A phenylalanine stands exposed in a loop at the edge of this site, offering a broad aromatic face in a neighborhood otherwise rich in charge. The target is ADP-ribose pyrophosphatase from Chloroflexota, possibly a single domain of it; enzymes of this name split ADP-ribose into AMP and ribose 5-phosphate. The binder is a small protein built mainly of two helices joined by a loop.

Target sequence: MTENNHFEIIKTDEVYKGHAFSVDVDELRSKSGLVFERSVVKHSHSIVVLPLDFEDNVVLVRQYRHPTETYLLEAPAGKLEKNESPNQCAQRELQEEIGYKASNLKLLTEFYVSPGYSTEYMYAYLATGLEPSALEPDFDEFIEVERYPIRDINELINKGLIKDLKTIMLMMYVERNSR

Starting binder sequence: SARARRVQRRLLRELRRIRRELREENGPGADTPGDPEAFRELTRRQERFRRRFYAENPEAMAEVAREQ

Predicted starting complex, target first:
Amino acid sequence: MTENNHFEIIKTDEVYKGHAFSVDVDELRSKSGLVFERSVVKHSHSIVVLPLDFEDNVVLVRQYRHPTETYLLEAPAGKLEKNESPNQCAQRELQEEIGYKASNLKLLTEFYVSPGYSTEYMYAYLATGLEPSALEPDFDEFIEVERYPIRDINELINKGLIKDLKTIMLMMYVERNSR
Amino acid sequence: SARARRVQRRLLRELRRIRRELREENGPGADTPGDPEAFRELTRRQERFRRRFYAENPEAMAEVAREQ
């Protein structure tokens, strides 16, 4: 553990507690004795999964993102539940969001989502071998997906049709590895 | 298996037929993201067909998934 480190936390105040995240304000002290504050969004870890079908399409969803007040075109994503591994979460989110399960889930990378203020850490997967498998029988009637050929990925990004960073990163990864 | 591959090819032909029908209804380019409304309708029609097709051919399509 590298606790001896760049800054000491003198005090932590939780200033907001909500369903999706909480916010702490930490009072810090540097080695030189400077005291200052940092706000931290306390967010659970998460996954993103890029589904690739046998026709070489990526399978995306339109997700309402309230801070943007619009829908974004995204790879399926979600937060880990208690006692859930990232792999289990990825499979669950696939079934919930697109109604498919994957015979193969490959962890590609992991990263902090917005480390300037948030603790969110994300695991990124490629999913192949897709089969219909919804977790709730009637939910399939409301699942909407959009499929885009891998060959069109650069056009989608360049034209600004995808604005979600984790989705852009995964699509660029798949495009690069398909060549 | 040969049967699974034949079933898969039939699925692909039907998806192409749905795309052609959408183009005939809406004009050239309607099957691309450049026409968002028409493209979303195409995707909706094809996904509905896929879900039905998998339900009618579960063993063949499970084999296709394993081979991917």
């Amino acid at each position: 553990m590298t606790e001896n480190n760049h800054f000491e936390i003198i005090k932590t105040d939780e200033v907001y507690k909500g369903h999706a995240f909480s916010v702490d304000v930490d009072e810090l002290r540097s080695k030189s004795g400077l005291v200052f504050e940092r706000s931290v969004v306390k967010h659970s870890h998460s996954i993103v999964v890029l589904p690739l079908d046998f026709e070489d399409n990526v399978v995306l969803v339109r997700q309402y993102r309230h801070p943007t007040e619009t829908y974004l075109l995204e790879a399926p994503a979600g937060k880990l539940e208690k006692n859930e591994s990232p792999n289990q979460c990825a499979q669950r989110e696939l079934q919930e969001e697109i109604g498919y399960k994957a015979s193969n889930l490959k962890l590609l990378t992991e990263f902090y989502v917005s480390p300037g203020y948030s603790t969110e850490y994300m695991y990124a997967y490629l999913a192949t071998g897709l089969e219909p498998s919804a977790l709730e029988p009637d939910f399939d009637e409301f699942i909407e997906v959009e499929r885009y050929p891998i060959r069109d990925i650069n056009e989608l990004i360049n034209k600004g049709l995808i604005k979600d960073l984790k989705t852009i990163m995964l699509m660029m990864y798949v495009e690069r590895n398909s060549r | 298996s040969a049967r699974a591959r034949r079933v898969q090819r039939r699925l692909l032909r039907e998806l192409r037929r749905i795309r052609r029908e959408l183009r005939e209804e809406n004009g050239p380019g309607a099957d691309t993201p450049g026409d968002p409304e028409a493209f979303r309708e195409l995707t909706r029609r094809q996904e509905r067909f896929r879900r039905r097709f998998y339900a009618e051919n579960p063993e063949a399509m499970a084999e296709v998934a394993r081979e991917q």

The exposed phenylalanine is the target's Phe54. In the starting model, the binder's Gln8, Leu11 and Leu12 on helix 1 and Met61 and Val64 on helix 2 all pack against it. Farther along helix 2, Glu47 forms a salt bridge with the target's Arg147 and a hydrogen bond with its Tyr100, while Arg50 pairs with Glu55. At the binder's end, the side chain of Gln68 hydrogen-bonds to the target backbone at Leu52, Asp53 and Gly129. In the connecting loop, Pro33 rests on Tyr148 and Leu156.

Structures and outcomes alike are computed; no experiment has yet tested any of these effects.

Each design below is compared with the reference, meaning the best design so far.

## Leu11, Pro33 and Phe39

The edits are tyrosine in place of Leu11, glutamate in place of Pro33 and methionine in place of Phe39. Together they are predicted to be damaging, and the reference stands. In the reference, Leu11 packs on the target's Phe54, Pro33 on Tyr148 and Leu156, and Phe39 on Tyr148. The model does not place the edited binder reliably, so its new contacts cannot be read. One plausible factor is that Glu33 brings a charge to a spot where Pro33 made nonpolar contact, but the three edits are not separated.

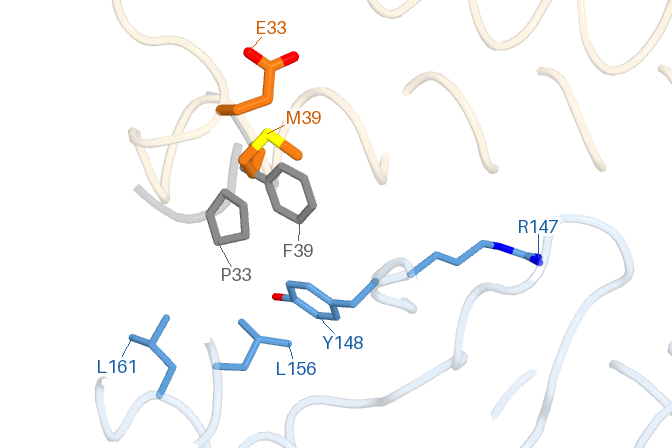
Glutamate in place of Pro33 and methionine in place of Phe39, new side chains orange and old ones gray, laid onto the earlier pose beside the target's Arg147, Tyr148, Leu156 and Leu161 in blue. The close-ups each come from a single predicted structure, whose polar contacts are dashed; the description keeps to bonds found in a majority of the models.

## Leu15, Glu47, Arg50 and Ala65

Here phenylalanine replaces Leu15, methionine replaces Glu47, glutamate replaces Arg50 and leucine replaces Ala65. This design ranks worse than the reference, which is kept. Glu47 and Arg50 are the charged pair of helix 2, one facing the target's Arg147 and the other its Glu55. Ala65 packs on Gly129 and Glu131, whereas Leu15 only grazes Glu55. Again the edited complex has no dependable model. The likely trouble is electrostatic: Met47 has no charge to offer Arg147, and Glu50 would set negative against negative at Glu55.

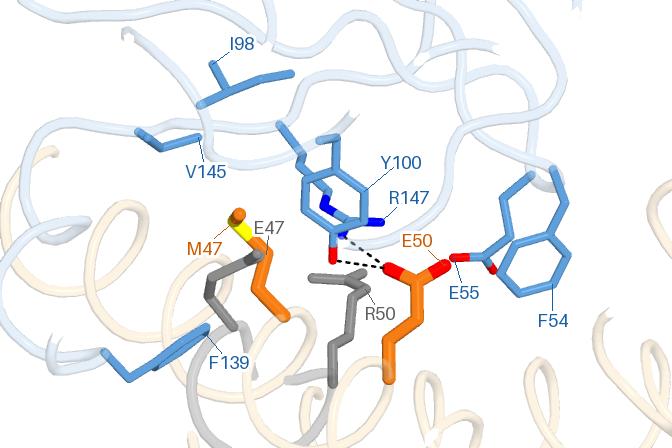
Methionine in place of Glu47 and glutamate in place of Arg50, near the target's Phe54, Glu55, Ile98, Tyr100, Phe139, Val145 and Arg147.

## Gly34 and Tyr54

With glutamate in place of Gly34 and tryptophan in place of Tyr54, predicted binding is reduced, and neither edit is carried forward. Gly34 has no lasting contact with the target in the reference, while Tyr54 packs on the target's Pro132. Tryptophan keeps the aromatic character of tyrosine in a larger side chain. Because the new arrangement is not modelled with confidence, the contacts leave this result unexplained.

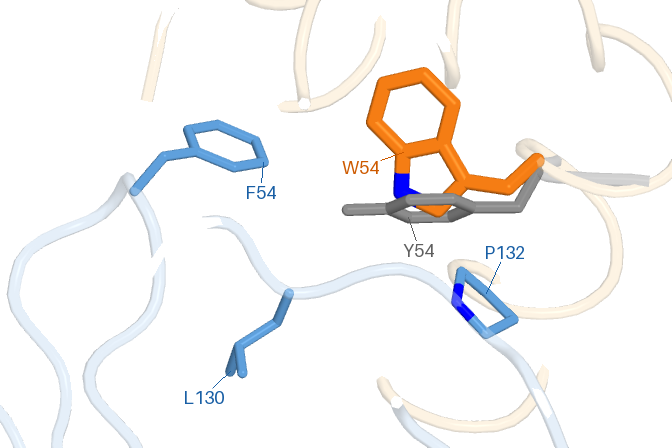
Tryptophan in place of Tyr54, laid onto the earlier pose beside the target's Phe54, Leu130 and Pro132.

## Thr32, Pro33, Arg50 and Gln68

This design has serine in place of Thr32, leucine in place of Pro33, tyrosine in place of Arg50 and arginine in place of Gln68. It is predicted to impair binding, so the reference is unchanged. Thr32 touches nothing steadily, but Pro33 packs on Tyr148 and Leu156, Arg50 pairs with Glu55, and Gln68 bonds to the target backbone and covers Phe54. No trustworthy pose shows what replaces these contacts. Tyr50 cannot supply the positive charge that Arg50 gives Glu55, which probably counts against it, though the shares of the four edits remain unknown.

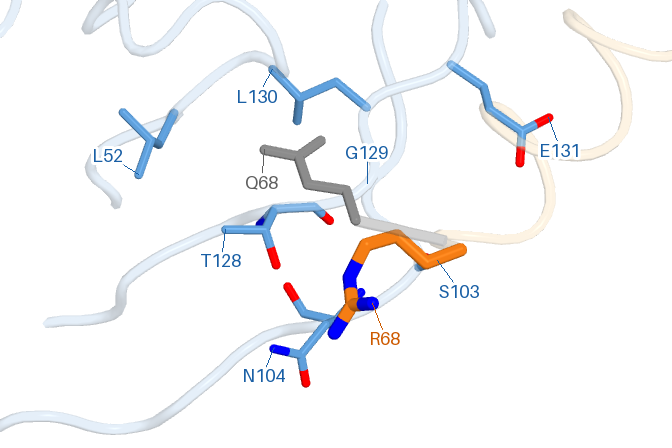
Arginine in place of Gln68, laid onto the earlier pose beside the target's Leu52, Ser103, Asn104, Thr128, Gly129, Leu130 and Glu131.

## Arg51 and Val64

Isoleucine in place of Arg51 and tyrosine in place of Val64 are together predicted to be tolerated: predicted binding is about unchanged, and the reference stays as it was. Arg51's side chain hydrogen-bonds to the target backbone at Ile143; Ile51 gives that up and merely brushes Phe139. Tyr64 still packs on the target's Phe54, as Val64 does. Ala65 joins it there, while Leu11 lets go of Phe54 and Gln68 loses its bonds to the backbone of Leu52 and Asp53. The nonpolar or aromatic contact kept at position 64 may help offset these losses.

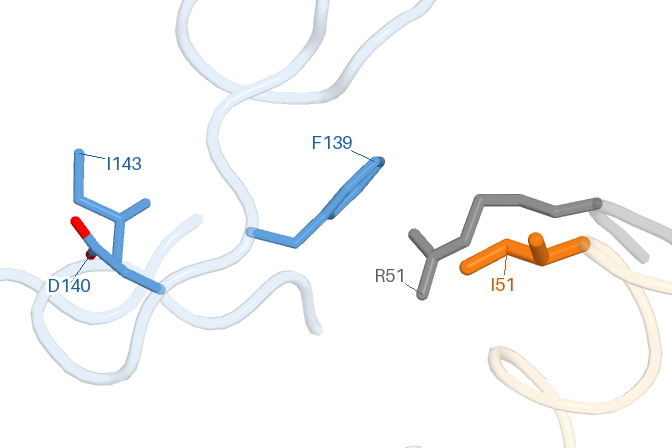
Isoleucine in place of Arg51, near the target's Phe139, Asp140 and Ile143.

## Leu11, Pro33 and Thr43

The edits are tyrosine in place of Leu11, leucine in place of Pro33 and asparagine in place of Thr43. This combination is predicted to be advantageous, and all three edits enter the reference. Tyr11 keeps the packing on Phe54 and adds packing and a hydrogen bond to the target's Glu55. Leu33 still covers Tyr148 and Leu156, reaches Asp152 and Glu155, and hydrogen-bonds through its own backbone to Lys159. Asn43 retains contact with Glu146 while its side chain bonds to the backbone of Arg147. Added polar bonds alongside preserved packing probably contribute, but no single edit can claim the gain. Both Tyr11 and Leu33 appeared earlier in designs that ranked worse, so their companions matter.

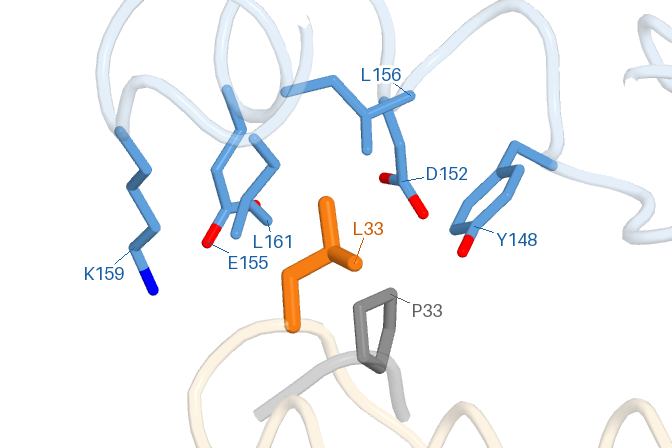
Leucine in place of Pro33, near the target's Tyr148, Asp152, Glu155, Leu156, Lys159 and Leu161.

## Phe39 and Gln68

With tyrosine in place of Phe39 and asparagine in place of Gln68, the design ranks better, and both edits are carried forward. Tyr39 packs on the target's Tyr148 just as Phe39 did. Asn68 still packs on Phe54 but no longer makes the side-chain bonds to the backbone of Leu52, Asp53 and Gly129. Elsewhere, Glu47 gains packing on Arg147. Retaining an aromatic ring against Tyr148 seems compatible with the improvement, yet the contacts do not show which edit produces it.

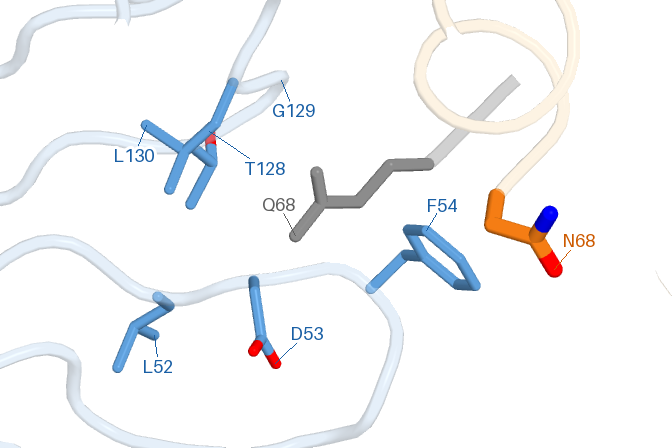
Asparagine in place of Gln68, near the target's Leu52, Asp53, Phe54, Thr128, Gly129 and Leu130.

## Tyr39 and Glu47

Histidine in place of Tyr39 and aspartate in place of Glu47 are together predicted to be strongly damaging; the reference keeps Tyr39 and Glu47. His39 still packs on Tyr148 and even gains a side-chain bond to the backbone of Arg147. Asp47 keeps the salt bridge with Arg147 but loses the packing that Glu47 has on Val145 and Arg147. Aspartate carries the same charge on a shorter side chain, so lost reach is a reasonable, though unproven, part of the explanation.

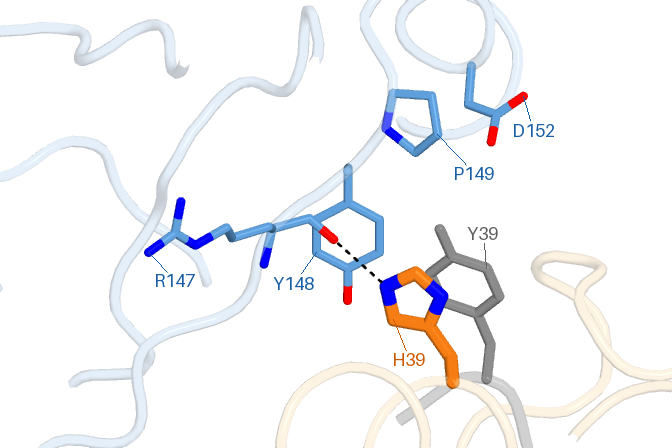
Histidine in place of Tyr39, near the target's Arg147, Tyr148, Pro149 and Asp152.

## Leu15, Arg50, Ala65 and Asn68

Phenylalanine replaces Leu15, tryptophan Arg50, glycine Ala65 and glutamate Asn68. Predicted binding is greatly reduced, and none of the four is kept. In the reference, Arg50 pairs with the target's Glu55 and Asn68 packs on Phe54, while Leu15 and Ala65 make only marginal contact. The variant's pose is too uncertain to interpret. Trp50 is large and aromatic but uncharged, so the lost pairing with Glu55 is a likely contributor.

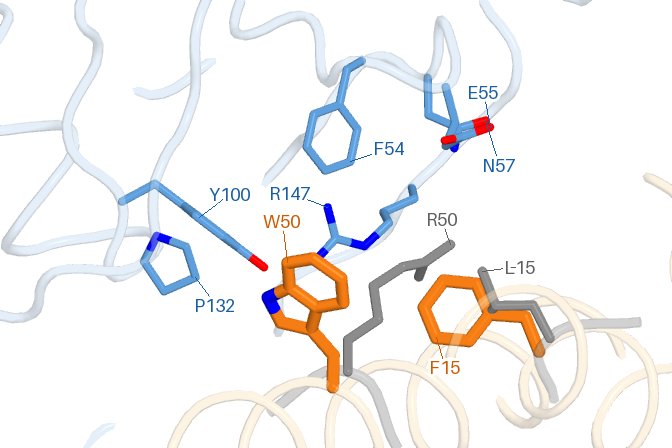
Tryptophan in place of Arg50 and phenylalanine in place of Leu15, near the target's Phe54, Glu55, Asn57, Tyr100, Pro132 and Arg147.

## Phe49 and Asn68

Leucine in place of Phe49 and arginine in place of Asn68 give a design that ranks far worse, leaving the reference intact. Position 49 has no steady target contact before or after. Arg68 packs on Phe54, as Asn68 does. Arg51 gains a side-chain bond to the backbone of Ile98 and packing on Tyr100, but Gln8 leaves Phe54 and Glu47 stops packing on Arg147. These modest exchanges do not account for so large a predicted drop.

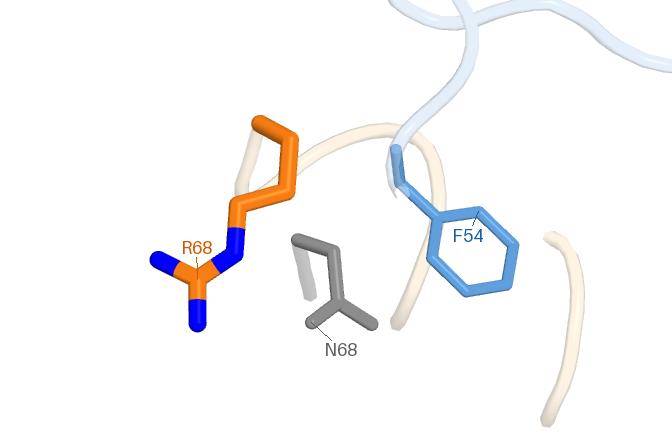
Arginine in place of Asn68, near the target's Phe54.

## Pro36, Tyr54, Pro58 and Asn68

The edits are leucine in place of Pro36, tryptophan in place of Tyr54, arginine in place of Pro58 and glutamine in place of Asn68. Predicted binding is improved, and all four join the reference. Leu36 packs on the target's Leu161, which Pro36 only skims. Trp54 trades contact with Tyr100 for Glu131 while staying on Pro132. Arg58, where proline had no steady contact, forms a salt bridge with Glu131 and a side-chain bond to the backbone of Pro132. Gln68 restores the bonds to Leu52, Asp53 and Gly129. Opposite charges at Arg58 and Glu131 offer a plausible source of benefit, but the edits come as a group.

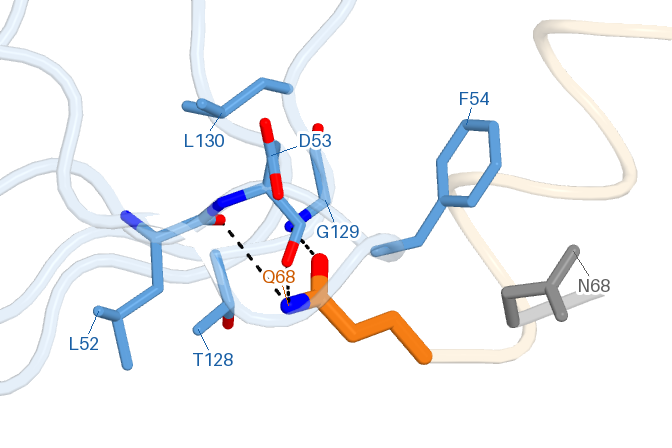
Glutamine in place of Asn68, near the target's Leu52, Asp53, Phe54, Thr128, Gly129 and Leu130.

## Leu22 and Gly34

Phenylalanine in place of Leu22 and glutamate in place of Gly34 are predicted to improve binding, and both are retained. Position 22 has no steady target contact with either residue. Position 34 lightly touches the target's Lys159 before and after, and Leu36 loses its packing on Leu161. The contacts therefore do not explain the gain. Glu34 also appeared in an earlier design that ranked worse, another warning against judging an edit apart from its background.

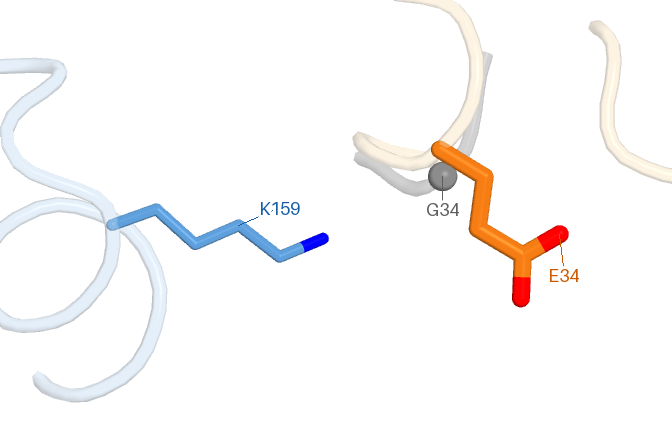
Glutamate in place of Gly34, near the target's Lys159.

## Leu12, Val64 and Arg66

With isoleucine in place of Leu12, proline in place of Val64 and asparagine in place of Arg66, the design ranks far worse and is set aside. The whole binder shifts. Ile12 and Pro64 pack on Phe54, and Asn66 gains packing there plus side-chain bonds to the backbone of Asp53 and Phe54. Against this, Tyr11 loses Glu55 and Arg40 loses its packing on Arg62. Proline generally fits poorly inside a helix, so Pro64 may disturb helix 2 despite touching the right surface.

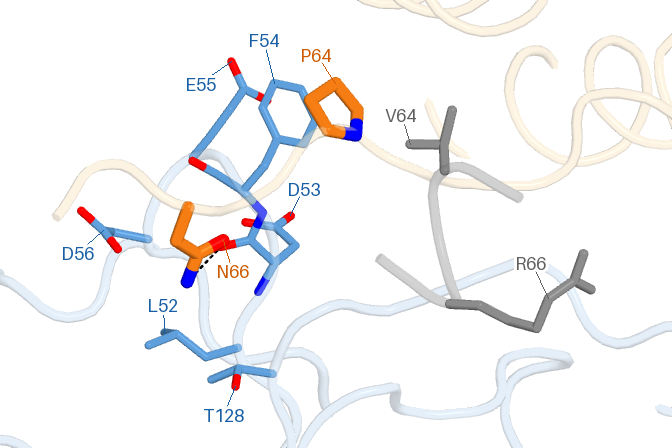
Asparagine in place of Arg66 and proline in place of Val64, with the old binder laid onto the new pose, near the target's Leu52, Asp53, Phe54, Glu55, Asp56 and Thr128.

## Arg40, Arg44, Ala65 and Arg66

Glutamate replaces Arg40, phenylalanine Arg44, glutamate Ala65 and alanine Arg66. The set is predicted to be severely damaging, and the reference holds. Arg40 forms a salt bridge with the target's Glu146 but sits near Arg62, a like charge. Glu40 reverses both relationships, pairing with Arg62 and facing Glu146. Phe44 and Ala66 make no steady contact; Glu65 adds packing on Phe54 and Leu130. Gln68 loses its bond at Leu52, and Ala62 leaves Glu131. The new like-charge clash at Glu146 may contribute, though the salt bridge with Arg62 partly answers it.

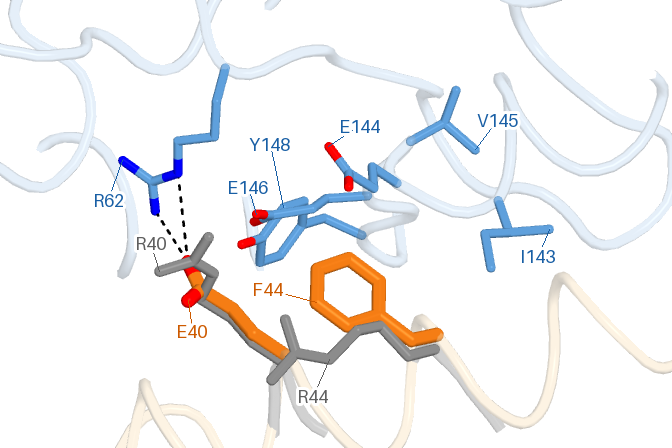
Glutamate in place of Arg40 and phenylalanine in place of Arg44, near the target's Arg62, Ile143, Glu144, Val145, Glu146 and Tyr148.

## Leu36 and Gln68

Lysine in place of Leu36 and leucine in place of Gln68 yield a design that ranks far worse, and neither edit is adopted. Both Leu36 and Lys36 have only slight contact with the target. Leu68 still packs on Phe54 but loses the side-chain bonds to Leu52, Asp53 and Gly129, which a nonpolar side chain cannot make. That loss may matter here, but it is not decisive alone: Asn68 also lacked those bonds in a design that ranked better.

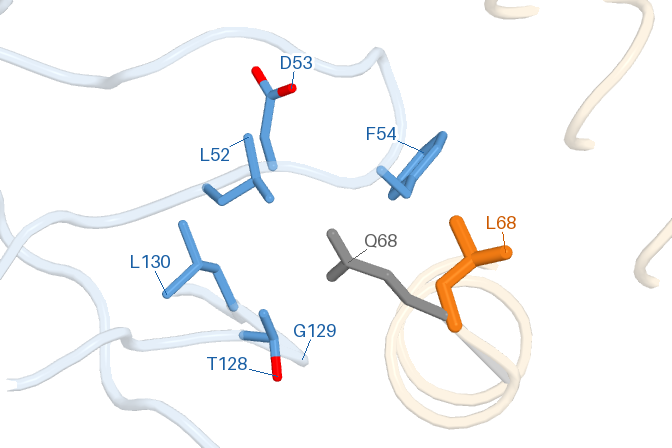
Leucine in place of Gln68, near the target's Leu52, Asp53, Phe54, Thr128, Gly129 and Leu130.

## The best design and what the site favors

The best design is the reference that gained Phe22 and Glu34, and it is predicted to rank far better than the starting binder.

Final binder sequence: SARARRVQRRYLRELRRIRREFREENGPGADTLEDLEAYRELNRRQERFRRRFWAENREAMAEVAREQ

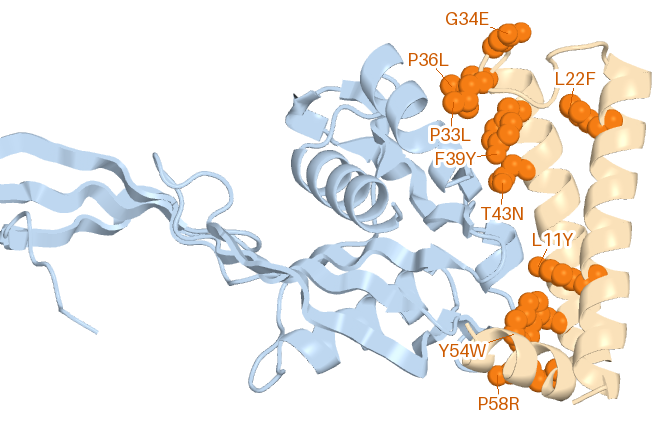
The whole final complex, with the target pale blue, the binder pale orange and the side chains that differ from the start shown as orange spheres.

The predictions favor a binder that covers the target's Phe54 with nonpolar side chains such as Met61 and Val64, with Tyr11 adding a polar link to Glu55. Position 64 appears to accept tyrosine, but proline belongs to a strongly disfavored set. At the binder's end, Gln68 combines packing on Phe54 with bonds to the target backbone. Asparagine is also compatible with improvement, whereas arginine, glutamate and leucine appear only in designs that rank worse.

Along helix 2, the predictions favor charges matched to the target: Glu47 toward Arg147, Arg50 toward Glu55, Arg40 toward Glu146 and Arg58 toward Glu131. Every replacement tried at 47, 50 or 40 sits in a lower-ranked design, always with other edits, so caution is wiser than certainty. Near Tyr148, an aromatic residue at 39 and a nonpolar one at 33 look suitable; tyrosine and leucine are the choices in the best design. Trp54 suits the surface of Glu131 and Pro132 in that setting, and small Ala65 fits beside Gly129, where leucine, glycine and glutamate all accompany poorer rankings.

What to avoid, on this evidence, is losing or reversing a matched charge, or placing proline within the helix that covers Phe54. Tyr11, Leu33, Glu34 and Trp54 each appear in both worse and better designs, so the predictions favor testing such edits again in a new background before discarding them.